Side-chain replacements in a nanobody directed against putidaredoxin

The target was putidaredoxin, represented by this sequence: MGMNTYKIHVTNPDGTRTSLDALEGWQVMEILRDYGLPVKAECGGACCCATCHVYVDADWLDKLPPIGDEEECMLDSALAPKANSRLSCQIVMTPELDGLSLTIAPNGV

The starting binder was a nanobody (VHH) with this sequence: QVQLQESGGGLVQAGGSLRLSCAASGTLSGNYLVGWYRQAPGKEREFVATILSNGFIYYADSVKGRFTISRDNAKNTVYLQMNSLKPEDTAVYYCAVVFLLNLPRGRYDEYWGQGTQVTVSS

The two are predicted to dock like this:
């Protein structure tokens, strides 16, 4: 019995694009780090820093869980925040997010 | 090599509670996830809840507020407290551990328990 895998489409800071296999139940931050993408994630996904910052493509924003107060507060300290900013440690891979498209935001890496 | 043993399943009336346990026989170290999944007859396996090695916890919407995942590191055991049970929670519940190896991208090891039956009668 194996885990289902899904796809995440990632644009790196240098503009290159990569499609990743994503495990159901993982934080998106951990998937990005597993592939060696430039996500600093200083707090290790504890939502106490903004270094796992990503921009979520417009087609996908409405499919994510609502942004929580803790995440919104941490994003106030993020580099280059935008309306589509999210912390990737707060996004968990699910079947509904198969094909999720996002861009790694500046995070000091 | 990790072996997983689920326990705590059984028959319970709607509104009742059960606590599932997933005991791991080996060391859980490094970057890993422990999760509960369930499969009802004739349906696809469905995500229930996860706890990551960093402490992050995530629940499926269908169980949020009713189920609680927790971990006892001294016993290498993960629990699923299931409250306010409904007939639609009837399924075989599986525990799984996934280790992310941080080596060639996309590599992981996964280990599954045998499953424990939960039946909720109306």
């Amino acid at each position: 019995m194996g885990m289902n895998t899904y796809k995440i489409h990632v644009t790196n800071p240098d503009g290159t694009r990569t499609s990743l296999d994503a495990l159901e139940g993982w934080q998106v931050m951990e998937i990005l780090r597993d592939y060696g993408l430039p996500v600093k994630a200083e707090c290790g996904g504890a939502c106490c820093c903004a270094t796992c910052h990503v921009y979520v493509d417009a087609d996908w924003l409405d499919k994510l869980p609502p942004i929580g107060d803790e995440e919104e507060c941490m994003l106030d300290s993020a580099l280059a925040p935008k309306a589509n900013s999210r912390l990737s440690c707060q996004i968990v891979m699910t079947p509904e997010l198969d094909g999720l498209s996002l861009t790694i935001a500046p995070n000091g890496v | 090599q990790v072996q997983l043993q689920e326990s705590g399943g059984g028959l319970v009336q709607a509104g009742g509670s059960l606590r599932l346990s997933c005991a791991a026989s080996g060391t859980l170290s490094g970057n890993y996830l422990v999760g509960w999944y369930r499969q009802a007859p004739g349906k696809e396996r469905e995500f229930v809840a996860t706890i990551l090695s960093n402490g992050f916890i995530y629940y499926a919407d269908s169980v949020k507020g009713r189920f609680t995942i927790s971990r006892d590191n001294a016993k290498n055991t993960v629990y699923l407290q299931m409250n306010s049970l409904k007939p639609e929670d009837t399924a075989v519940y599986y525990c799984a551990v996934v280790f992310l190896l941080n080596l060639p991208r996309g590599r992981y090891d996964e280990y599954w328990g045998q499953g424990t039956q939960v039946t909720v009668s109306s």

The site considered here lay around the target's loop from L23 to Q27 and the helix from M29 to Y35, together with its N-terminal residues and neighbours such as D21, G44, V92 and T94. This surface mixed nonpolar side chains (M3, L23, W26, V92) with the amide of Q27 and the carboxylates of E30 and D34. Residues were numbered sequentially along each chain, without an antibody numbering scheme.

All structures and binding outcomes were computed predictions, and none was measured experimentally. Each design was made from the best one so far, called the incumbent, and compared with it. The first incumbent was the starting nanobody, which could not be placed on the target with confidence.

L52Q, in CDR2, was predicted to strengthen binding. With leucine there had been no reliable complex, whereas Q52 lay against target W26 and Q27 and hydrogen bonded to both the backbone and the side chain of Q27. A glutamine amide can donate and accept hydrogen bonds, which leucine cannot, and this probably helped to fix the nanobody on the target loop. The design became the incumbent.

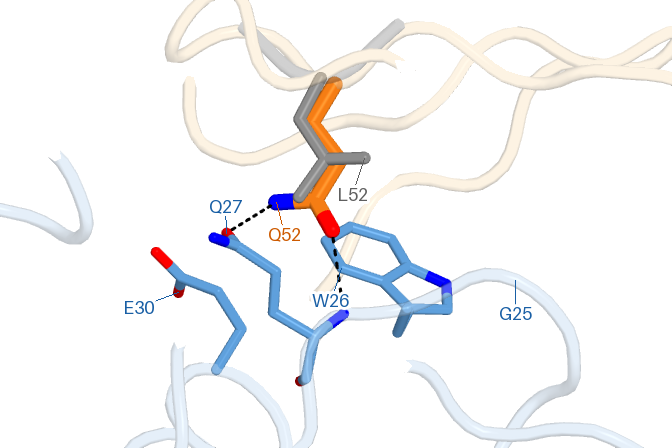
L52Q is shown beside target G25, W26, Q27 and E30, with the old side chain in gray, the new one in orange and the target residues in blue. Each close-up shows one of several predicted models, with close polar atoms joined by dashes; the text counts only contacts that most of the models share.

With L33F+R107W, computed binding went down. In the incumbent, L33 of CDR1 had rested against target G25 and W26, while R107 of CDR3 had only grazed target D34. The new design had no dependable placement. A phenyl ring may have crowded the target loop, but its effect could not be separated from that of the tryptophan, and neither replacement was kept.

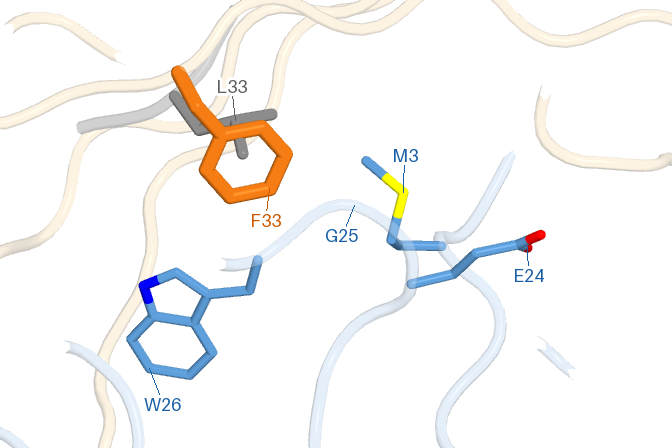
L33F is shown with target M3, E24, G25 and W26.

The CDR2 replacement T50F weakened predicted binding. The threonine had made marginal contact with target G25, and the phenylalanine met that residue more fully. Elsewhere, however, hydrogen bonds disappeared between binder Q52 and the target Q27 backbone, between binder N54 and Q27, and between the binder N102 backbone and target D34. The large ring seemed to gain its contact by disturbing the fit of the surrounding interface, and T50 was retained.

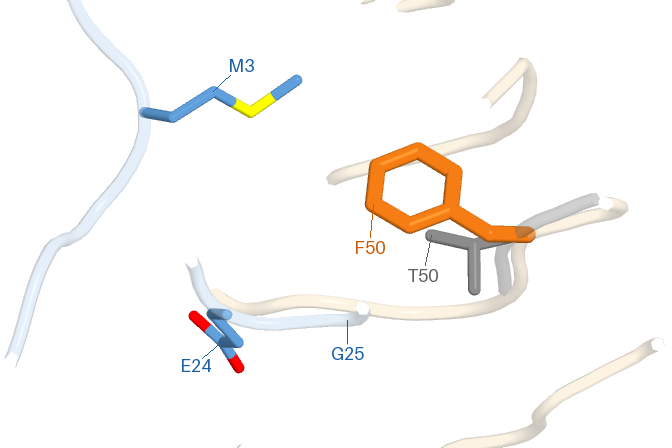
T50F is shown with target M3, E24 and G25.

L100N, in CDR3, left computed binding about the same. The leucine had lain against target W26 and D34. The asparagine gave up W26 but stayed against D34 and hydrogen bonded to it, while the bond from the binder N102 backbone to D34 was lost. The gain and the losses may have cancelled at a position bordered by both aromatic and acidic groups. The incumbent stood.

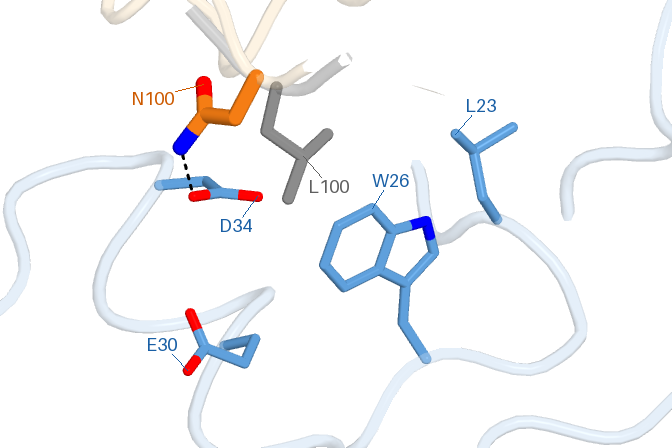
L100N is shown with target L23, W26, E30 and D34.

Y32F+N102Q made no appreciable difference to predicted binding and was not adopted. Position 32 of CDR1 only brushed target W26, with or without its hydroxyl. In CDR3, the backbone hydrogen bond from N102 to target D34 gave way to a faint contact from Q102. Neither the hydroxyl nor that particular bond appeared essential in this background.

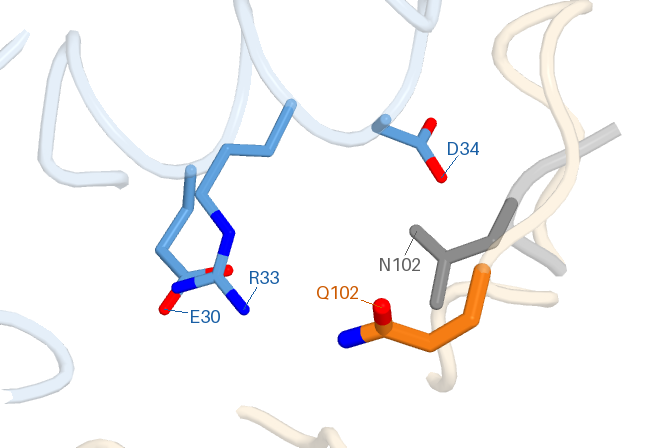
N102Q is shown with target E30, R33 and D34.

For L33F+N54L, computed binding fell sharply. Binder L33 had sat against target G25 and W26, and N54 in CDR2 had hydrogen bonded to target Q27 and the backbone of target G44. No reliable complex was obtained after the change. A leucine side chain cannot make those bonds, and phenylalanine added bulk next to the target loop, so either could have contributed. L33F had now appeared in two rejected designs, although never alone.

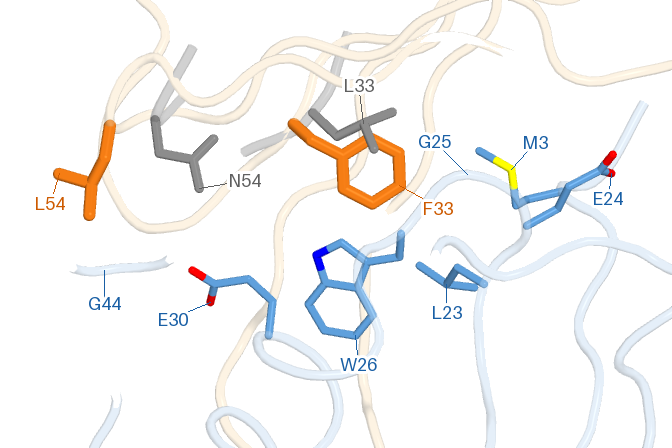
L33F+N54L is shown with target M3, L23, E24, G25, W26, E30 and G44.

Y108K, in CDR3, was predicted to weaken binding. The lysine lay against target L23 as the tyrosine had, and binder V98 gained contact with L23 as well, but the binder N102 backbone lost its bond to target D34. That bond had been lost before at no evident cost, so the contacts did not fully explain the result. A broad aromatic ring plausibly covered the nonpolar L23 better than a flexible, charged chain did. Y108 was kept.

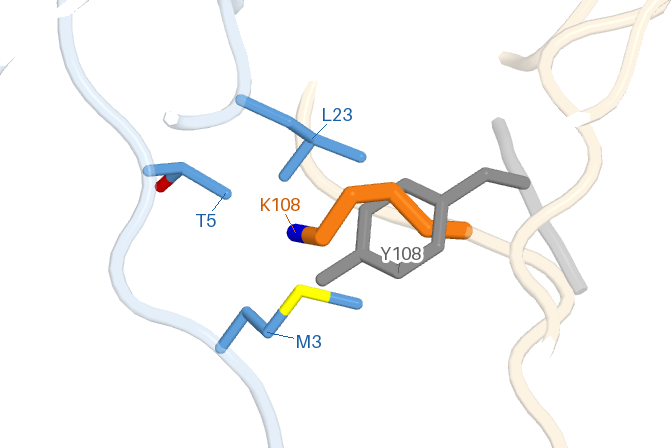
Y108K is shown with target M3, T5 and L23, the old binder being laid onto the new pose.

Computed binding went down with F56N in CDR2. The phenylalanine had rested on target Q27 and V92, and with asparagine in its place the nanobody could no longer be positioned with confidence. A short polar side chain was probably unable to replace the nonpolar surface that the ring offered to V92. The replacement was discarded.

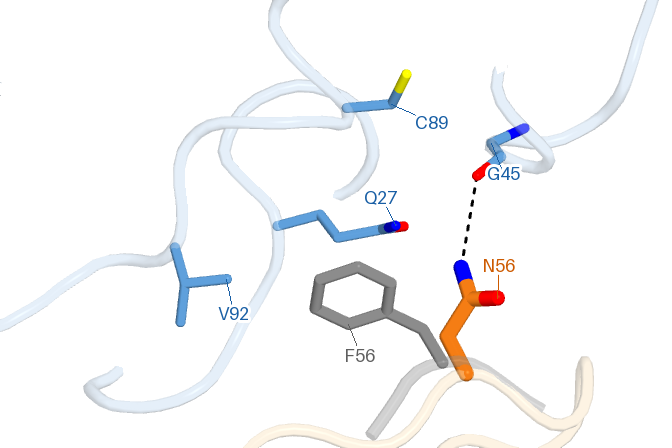
F56N is shown with target Q27, G45, C89 and V92.

T50V left predicted binding essentially unchanged. Valine, which is close to threonine in size and shape, made the same glancing contact with target G25, although binder Q52 lost its hydrogen bond to the target Q27 backbone. Set beside T50F, this suggested that bulk had been the difficulty at position 50, more than the loss of that one bond. The incumbent kept its threonine.

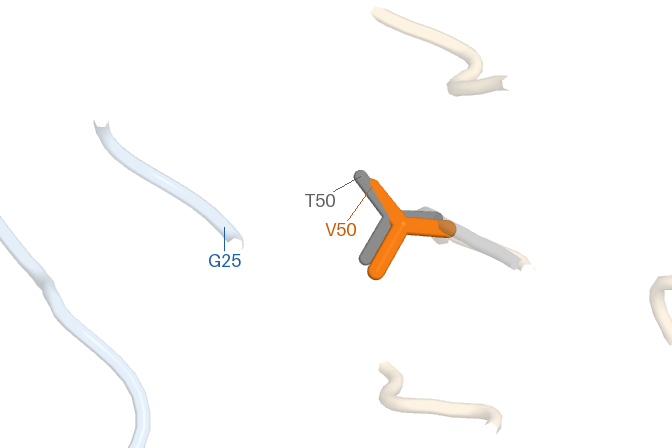
T50V is shown with target G25.

With Y32F+G106Y, computed binding stayed about level. Binder F32 again only skimmed target W26. In CDR3, G106 had lightly touched target Y35, whereas Y106 found no consistent partner. The neighbouring binder residue R107 now lay against target D34, forming a salt bridge with it and a hydrogen bond to its backbone. These added contacts brought no net predicted benefit, for reasons the structure did not reveal, and the pair was set aside.

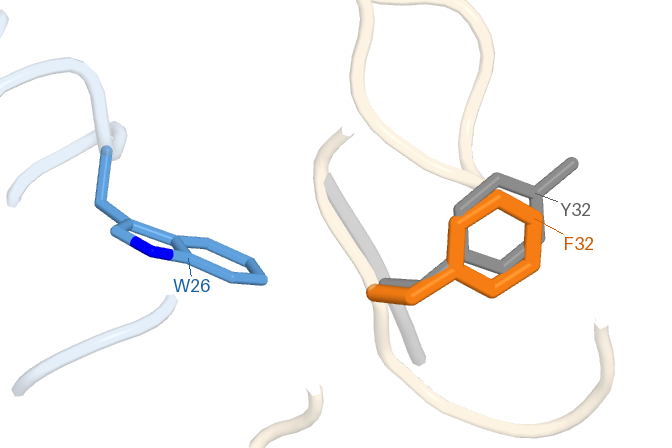
Y32F is shown with target W26.

Q52Y was predicted to weaken binding greatly. The glutamine had fitted against target W26 and Q27 and bonded to both the backbone and side chain of the latter, while the tyrosine design had no trustworthy placement. Although tyrosine can hydrogen bond, its hydroxyl sits at the far end of a rigid ring and probably could not stand in for the amide. Q52 remained.

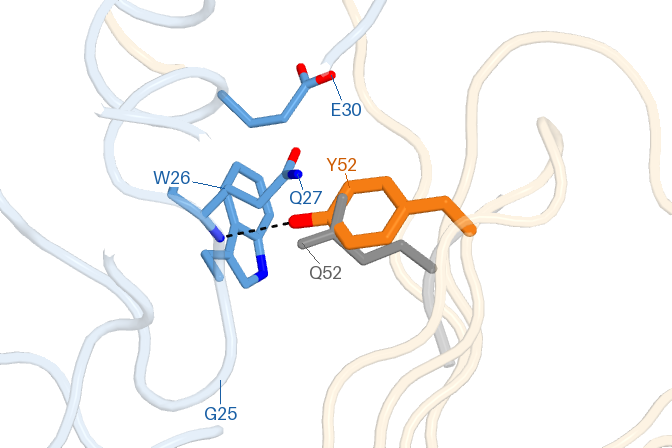
Q52Y is shown with target G25, W26, Q27 and E30.

N54Y+L100F produced a large drop in computed binding and was rejected. Binder N54 had linked target Q27 and the G44 backbone through hydrogen bonds, and binder L100 had contacted target W26 and D34. With aromatic rings at both positions, no well-defined complex emerged. Crowding at either place or loss of the asparagine's bonds could have been responsible, and the design did not distinguish between them.

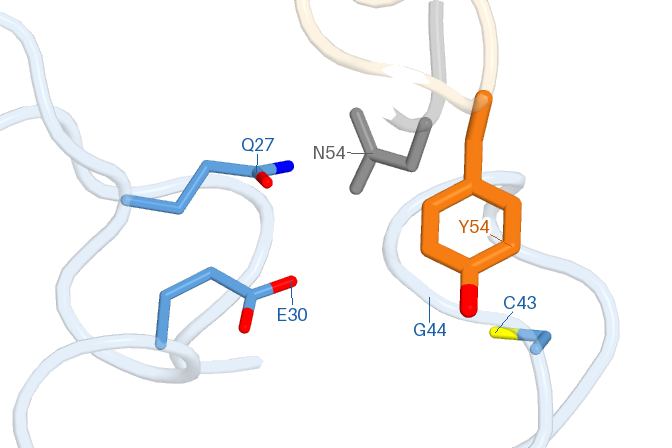
N54Y is shown with target Q27, E30, C43 and G44.

Predicted binding fell steeply with Q52Y+E110D, which was not carried forward. Besides the contacts of binder Q52 with target W26 and Q27, this design put at stake those of E110 in CDR3, which had lain against target G2 and M3 and hydrogen bonded to the M3 backbone. The nanobody's position again became uncertain. The shorter aspartate might not have reached as far, but Q52Y alone had already caused a large loss, so little could be concluded about E110D.

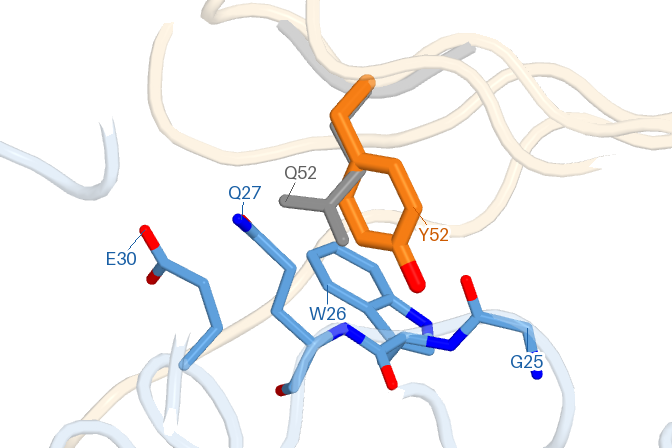
Q52Y is shown with target G25, W26, Q27 and E30, the variant being laid onto the earlier design's pose.

N54T+A96V had little effect on computed binding. Binder T54 lacked the asparagine's hydrogen bonds to target Q27 and G44 and only grazed target E30, while V96 in CDR3 made fuller contact with target M3 than alanine had. Binder F47 gained contact with target G25, binder N31 lost contact with target W26, and binder Q52 lost its bond to the Q27 backbone. Added nonpolar contact may have offset these losses, or the N54 bonds may have mattered little as long as the side chain stayed small and polar. The incumbent was unchanged.

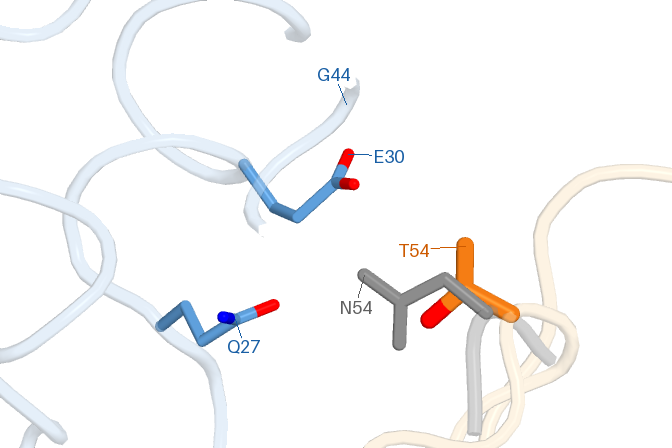
N54T is shown with target Q27, E30 and G44.

With L101R in CDR3, computed binding went up. Leucine and arginine each made only slight contact with target D34, so direct contacts did not account for the gain. One possibility was that a positive charge suited the acidic neighbourhood of target E30 and D34 better than a hydrophobic group did. This design, carrying L52Q+L101R, became the incumbent.

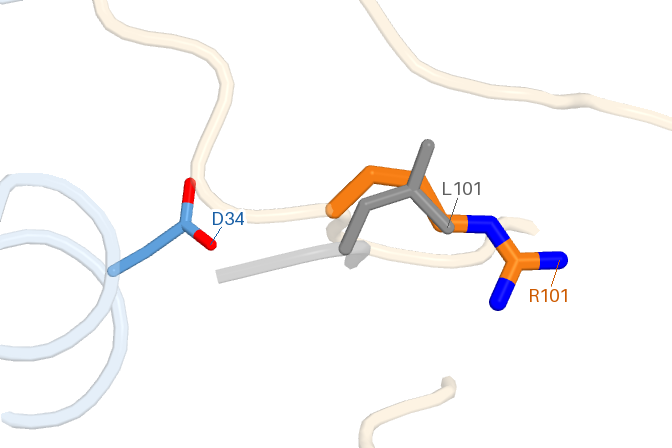
L101R is shown with target D34.

Q52W weakened predicted binding by a wide margin. In the new incumbent, Q52 had still lain against target W26 and Q27 with its hydrogen bonds to Q27 intact, and tryptophan left the nanobody without a credible placement. Leucine, tyrosine and tryptophan had now all given that result, which suggested that the position called for a slender polar side chain. The glutamine was retained.

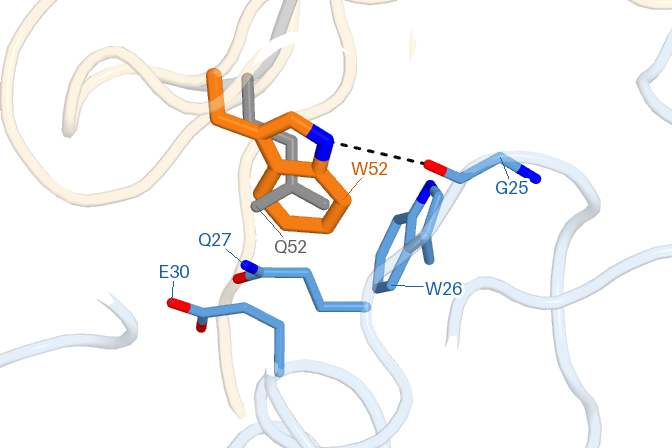
Q52W is shown with target G25, W26, Q27 and E30.

L33N+R105G was predicted to strengthen binding greatly. Binder N33 preserved the leucine's contact with target W26 and added a hydrogen bond to target E30. In CDR3, R105 had lacked a consistent partner, and G105 just reached target Y35. The contacts of CDR2 shifted as well: binder T50 gained a hydrogen bond to the target G25 backbone, Q52 exchanged contact with target W26 for E30, and Y58 exchanged target T94 for G25. Binder L100 no longer lay against target D34. The asparagine may have supplied a donor for the E30 carboxylate, and glycine may have let CDR3 settle more easily, but neither replacement was tested alone. Both were kept.

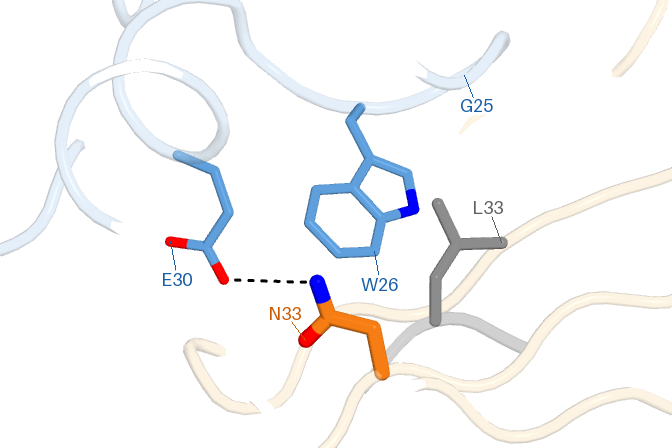
L33N is shown with target G25, W26 and E30.

The best design overall was therefore L33N+L52Q+L101R+R105G, which had a confidently modelled interface and far stronger predicted binding than the starting nanobody. Its sequence was: QVQLQESGGGLVQAGGSLRLSCAASGTLSGNYNVGWYRQAPGKEREFVATIQSNGFIYYADSVKGRFTISRDNAKNTVYLQMNSLKPEDTAVYYCAVVFLRNLPGGRYDEYWGQGTQVTVSS

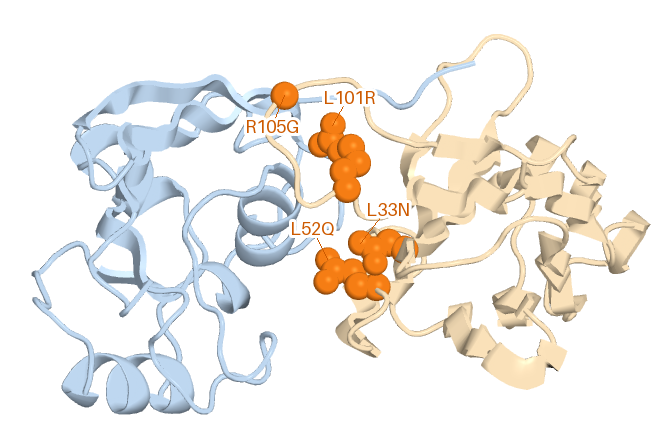
The whole final complex is shown with the target in pale blue, the binder in pale orange and the side chains that differ from the start as orange spheres.

Taken together, the predictions favored compact hydrogen-bonding side chains facing the target from G25 to E30. The clearest case was glutamine at binder position 52, which bonded to target Q27 and outperformed every alternative tried. Around it in the final model, binder N33 bonded to target E30, T50 to the target G25 backbone, and N54 to target Q27 and the G44 backbone. Aromatic residues were favored on either side of this polar centre, with binder F56 against target Q27 and V92, and binder Y108 against target D21, L23 and W26. A polar or charged replacement of either ring lowered computed binding.

Near target D34, the predictions favored arginine at binder position 101. In the final model it formed a salt bridge with D34 that had not been evident when it was introduced, and the binder backbone from R101 to L103 also hydrogen bonded to that residue. Binder V98 and L100 helped to cover target W26, although position 100 tolerated asparagine. The target's N-terminal M1 to M3 were held by binder Y37, R45, Y94, E110 and W112, whose individual contributions were not tested.

The predictions chiefly disfavored added bulk against the target loop. Aromatic replacements at binder positions 50 and 52 weakened computed binding on their own, and those at 33, 54 and 100 appeared only in paired designs that also weakened it. The binder they favored kept its existing rings at 56 and 108, offered amides at 33 and 52 and a small residue at 50, and presented a positive charge to target D34 from position 101.